Minibinder variants against a CENP-V/GFA domain-containing protein

Our target was a CENP-V/GFA domain-containing protein from leotiomyceta, possibly just one domain of it: MAHKSLKSTCHCGAITVIVPHQPEEINECQCTICRRYAAAWAYYKVNEIKFNMKEGAKLSQYVWGDKEKSFNFCENCGCICYWWPFEKKKADGSAADFGVNTRNMDPMEILHVNRKIENAWVFQPINNKTMAHEQDQAKY

Our starting design was a 65-residue minibinder: QQQPQQQPQEFVSEEEEIEDEFLIMEGILQLLQRGKAKAAREIEEGRGYYTLAELRARVAELLAQ

The site centred on the target's strand residues Phe51, Met53, Leu59 and Trp84, with a loop carrying Lys88 and Lys89 at one end. The binder's first helix made most of the contacts, and its second lay near target Met53. All structures and binding effects here were inferred by computation, not observed. Each step edited the best design so far, which we'll call the baseline.

We began with L29D/R47E. Binder Leu29, on the first helix, rested on target Phe51, Tyr82 and Trp84, while binder Arg47, in a loop, hydrogen-bonded to the backbone of target Ile49. Compared with the baseline, the variant showed a large loss of predicted affinity and had no reliable pose. A carboxylate among aromatic rings was probably costly, though the charge reversal may also have mattered.

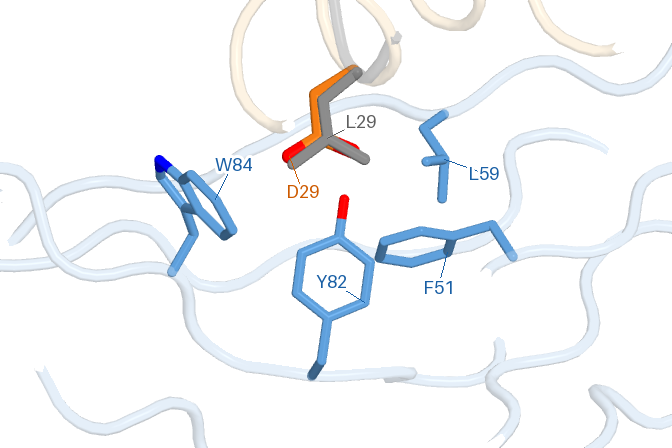
L29D on the starting pose, with the old side chain gray, the new one orange, and target Phe51, Tyr82 and Trp84 blue. The close-ups each come from a single predicted structure, whose polar contacts are dashed; a bond that most other predictions lack is treated as absent in the text.

Next came E21Q/F22V/L29I, all on the first helix. Glu21 touched target Asn47, Phe22 lay against target Val46, Trp84, Pro85, Glu87 and Lys88, and Leu29 sat on the aromatic patch. The short version of the prediction: likely better binding, so this became the baseline. Gln21 hydrogen-bonded to target Asn47, Val22 kept only target Lys88, and Ile29 held target Phe51 and Trp84. Binder Glu19 gained a salt bridge to target Lys89, and binder Glu26 a hydrogen bond to target Trp84. These polar links may have outweighed the lost packing, but no single edit could be credited.

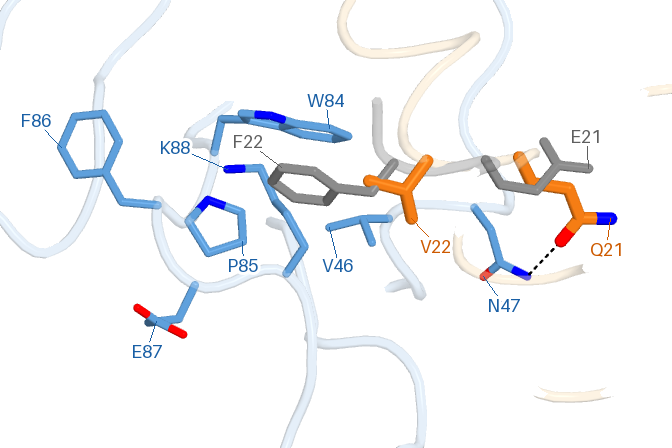
F22V and E21Q beside target Asn47, Trp84 and Lys88.

The third step was Q21Y/R34W/G35Q. Gln21 held target Asn47, while Arg34, ending the first helix, and Gly35, in the following loop, only grazed the target near Lys58. Binding was expected to fall sharply, and the baseline stood. The variant could not be placed with confidence, perhaps because it gave up both the amide's hydrogen bond and a flexible glycine.

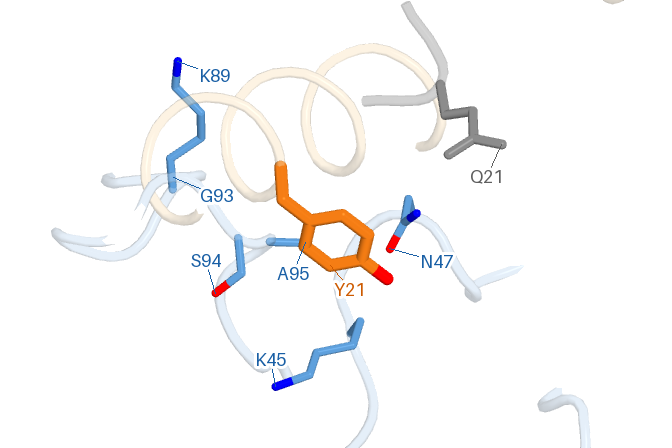
Q21Y on the baseline pose, near target Lys45, Asn47 and Ala95.

Then came Q33R/E44M. Gln33, on the first helix, touched target Leu59, and Glu44, on the second, lay against target Lys50 and Phe51. The computed verdict was a heavy loss, and both edits were dropped. No dependable pose emerged, but adding positive charge and removing an acid may have suited this lysine-rich site poorly.

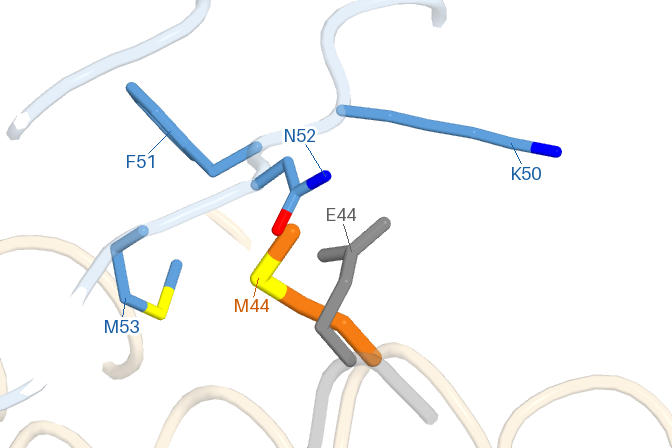
E44M on the baseline pose, near target Lys50 and Phe51.

R41I/E44V changed the second helix, replacing that same glutamate and Arg41, which leaned on target Met53 and hydrogen-bonded to its backbone. The pair was predicted to make the binder far less potent at binding, and was discarded. Its placement was uncertain, but neither new side chain could hydrogen-bond, and beta-branched residues tend to weaken helices.

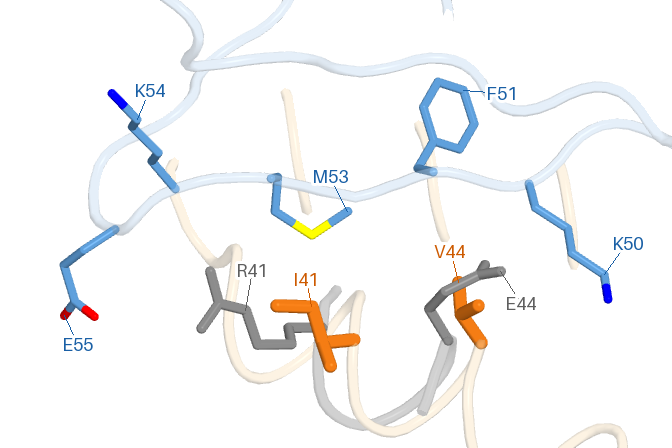
R41I/E44V on the baseline pose, near target Lys50, Phe51 and Met53.

The sixth step, L32F/R41M, changed Arg41 together with Leu32, a first-helix residue nestled among target Phe51, Met53, Ala57 and Leu59, with a backbone hydrogen bond to the last. Against the baseline, this binder showed a loss of predicted affinity and was not kept. Both new residues still touched target Met53, but the hydrogen bonds at both positions were gone, a plausible cause.

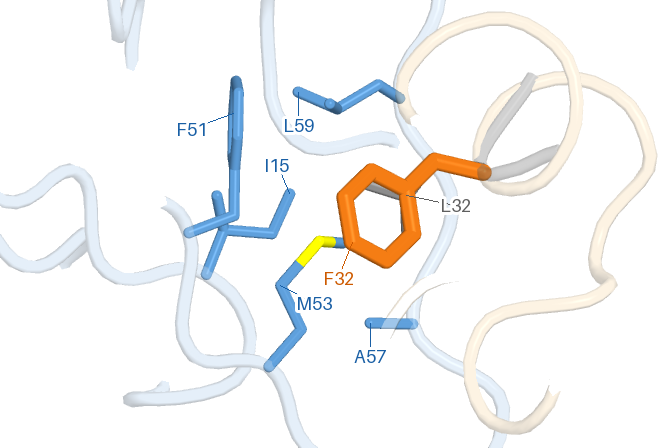
L32F among target Ile15, Phe51, Met53 and Leu59.

Q21R/L32Q replaced the binder's partner for target Asn47 and that same nestled leucine. In short, the prediction was much worse binding, and the baseline stayed. There was no trustworthy pose to inspect, though a polar amide was probably a poor match for the hydrophobic pocket.

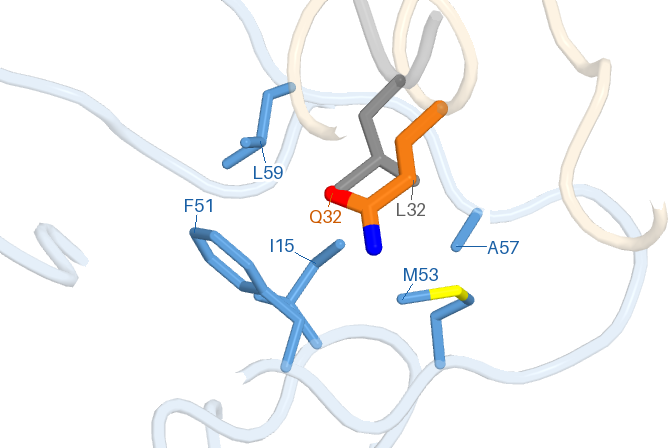
L32Q on the baseline pose, among target Phe51, Met53 and Leu59.

Next was M25W/R41I. Met25, midway along the first helix, lay on target Ile49 and Phe51, while Arg41 held the backbone of target Met53. Binding was expected to drop steeply, so neither edit was kept. The contacts were unresolved; tryptophan may have been too bulky, and isoleucine could not replace arginine's hydrogen bond.

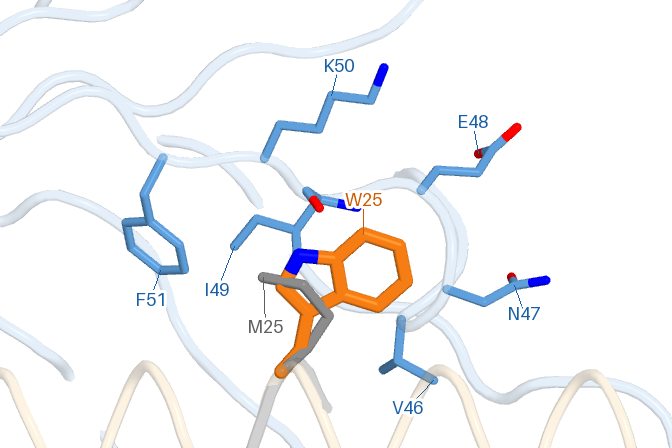
M25W beside target Val46, Ile49 and Phe51.

The ninth step was E26S/G35N. Glu26, on the first helix, hydrogen-bonded to target Trp84 and formed a salt bridge with target Lys88, while Gly35 brushed target Ala57 and Lys58. The modelled verdict was a large loss, with no settled pose, and the baseline held. Serine was probably too short for those links, although the loop edit could also have been responsible.

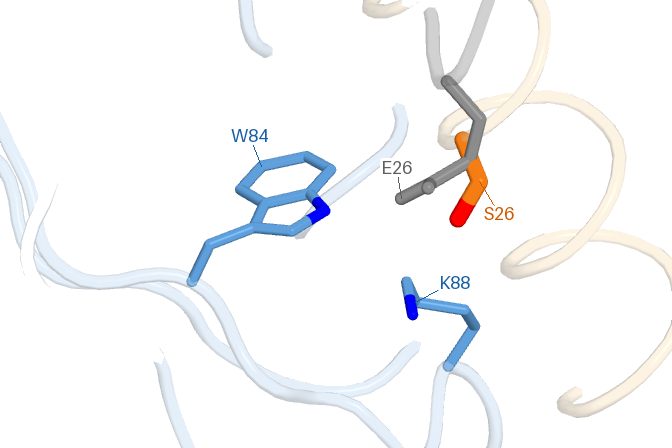
E26S on the baseline pose, beside target Trp84 and Lys88.

E26P/G35S/R47D changed those two positions again, plus Arg47, which by then rested on target Lys50. The edits were predicted to leave the binder far less potent at binding, and were set aside. No convincing complex formed. Proline may have disrupted the first helix, though its effect could not be separated from the others.

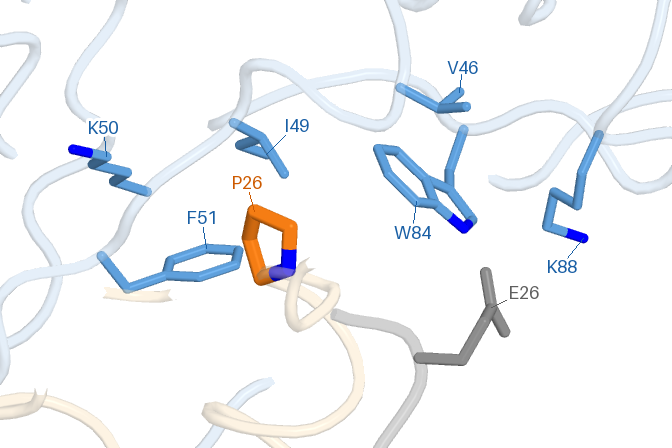
E26P on the baseline pose, near target Phe51, Trp84 and Lys88.

Then came Q21L/G35K/E44R, replacing the amide bonded to target Asn47, the loop glycine, and the acid beside target Lys50. Relative to the baseline, predicted affinity was far lower, and the variant was dropped. Its pose was unreliable, but two new positive charges near target Lys50 and Lys58 could have been repelled.

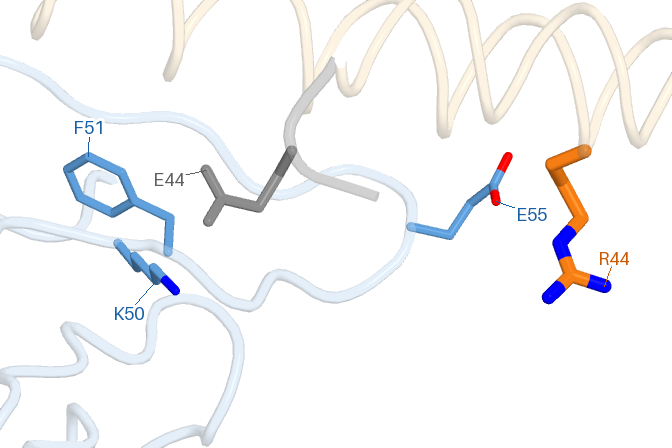
E44R on the baseline pose, near target Lys50, Phe51 and Glu55.

The twelfth step was Q33F/R47A. Gln33 touched only target Leu59, and Arg47 only target Lys50. The short version: much better predicted binding, and a new baseline. Phe33 spread across target Leu59, Ser60, Gln61 and Asn72, Ala47 made no lasting contact, and binder Glu44 gained a hydrogen bond to the backbone of target Phe51. The ring's broader packing on the strands seemed the likeliest reason, though neither edit was tried alone.

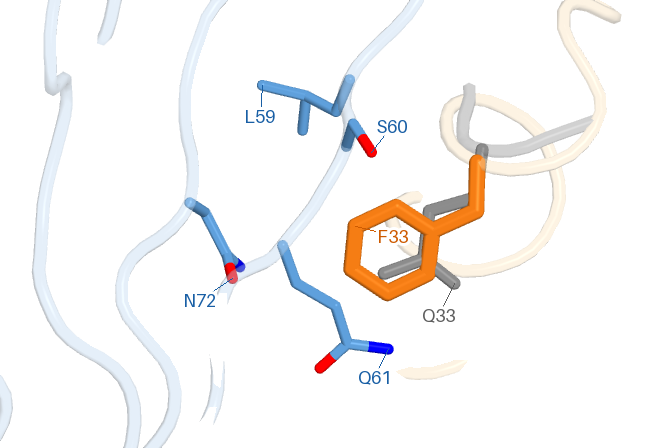
Q33F beside target Leu59, Ser60, Gln61 and Asn72.

E19D/L32E followed, both on the first helix. Glu19 paired with target Lys89, and Leu32 sat against target Phe51, Met53 and Leu59. Binding was expected to fall a long way, and the baseline remained. Without a credible pose, we could only suspect that the pocket resisted a charge and that the shorter acid reached its lysine less easily.

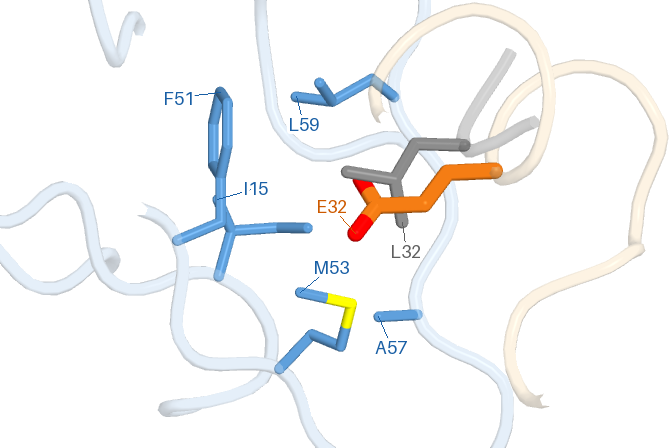
L32E on the baseline pose, among target Phe51, Met53 and Leu59.

E19Q/L32V put uncharged residues at the same salt bridge and pocket. The computed verdict was a severe loss, and neither edit went forward. The binder found no clear placement. Glutamine could not form the salt bridge, and valine, although hydrophobic, may have underfilled the pocket.

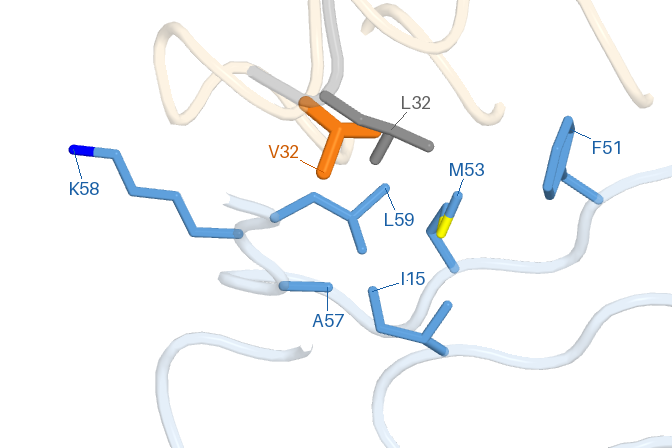
L32V among target Ile15, Phe51, Met53 and Leu59.

The fifteenth step was V22Y/A47R. Val22 touched only target Lys88, and Ala47 had no steady partner. The pair was predicted to make the binder more potent at binding, and was carried forward. Tyr22 lay along target Trp84, Pro85, Glu87 and Lys88, hydrogen-bonding to that tryptophan and to the backbones of target Pro85 and Phe86. Arg47 bonded to the backbone of target Ile49. Together, these gains apparently outweighed binder Glu26 losing its hydrogen bond and salt bridge.

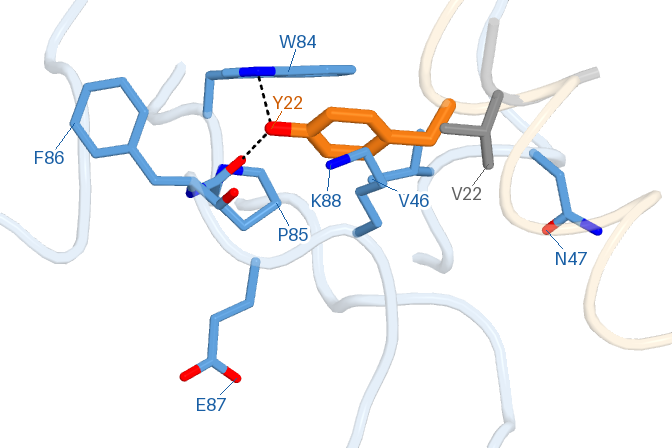
V22Y beside target Trp84, Pro85, Phe86 and Lys88.

Then came E19N/A40M/E44R. Glu19 touched target Lys88 and paired with target Lys89, Ala40 on the second helix skimmed target Met53, and Glu44 held target Lys50 and Phe51. Compared with the baseline, the variant showed a large loss of predicted affinity and was not kept. Its contacts could not be established, but losing two acids beside target lysines was a plausible cost, as was crowding by methionine.

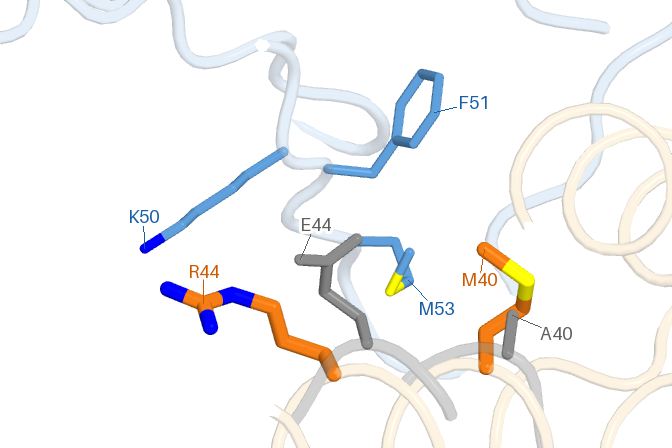
E44R and A40M on the baseline pose, near target Lys50, Phe51 and Met53.

The best design overall came from the fifteenth step, differed from the start by E21Q/F22Y/L29I/Q33F, and was predicted to bind far better than the start, with a confidently modelled interface: QQQPQQQPQEFVSEEEEIEDQYLIMEGIIQLLFRGKAKAAREIEEGRGYYTLAELRARVAELLAQ

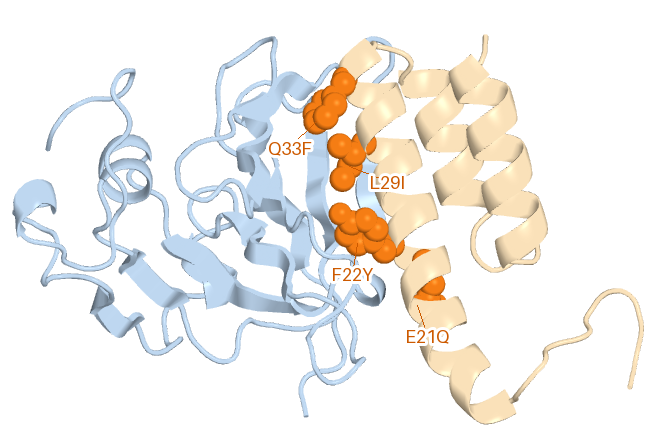
The whole final complex, with the target pale blue, the binder pale orange, and side chains differing from the start as orange spheres.

So what did this target want? The predictions favored a hydrophobic face on the binder's first helix: Met25 and Ile29 over target Phe51 and Trp84, Leu32 between target Met53 and Leu59, and an aromatic Phe33 alongside. Around that core they favored hydrogen bonds, from binder Gln21 to target Asn47 and from binder Tyr22, Arg41 and Glu44 to the target's backbone, with an acid at binder position 19 facing target Lys89. Binder Arg47 added a backbone bond, but appeared dispensable.

The predictions disfavored variants that put charged or polar residues into the core, replaced binder Leu32, Arg41 or the loop's Gly35, removed acids beside the target's lysines, or placed proline or a bulky tryptophan in the middle of the first helix. Because every step combined edits, each of these preferences remained an inference from groups of changes.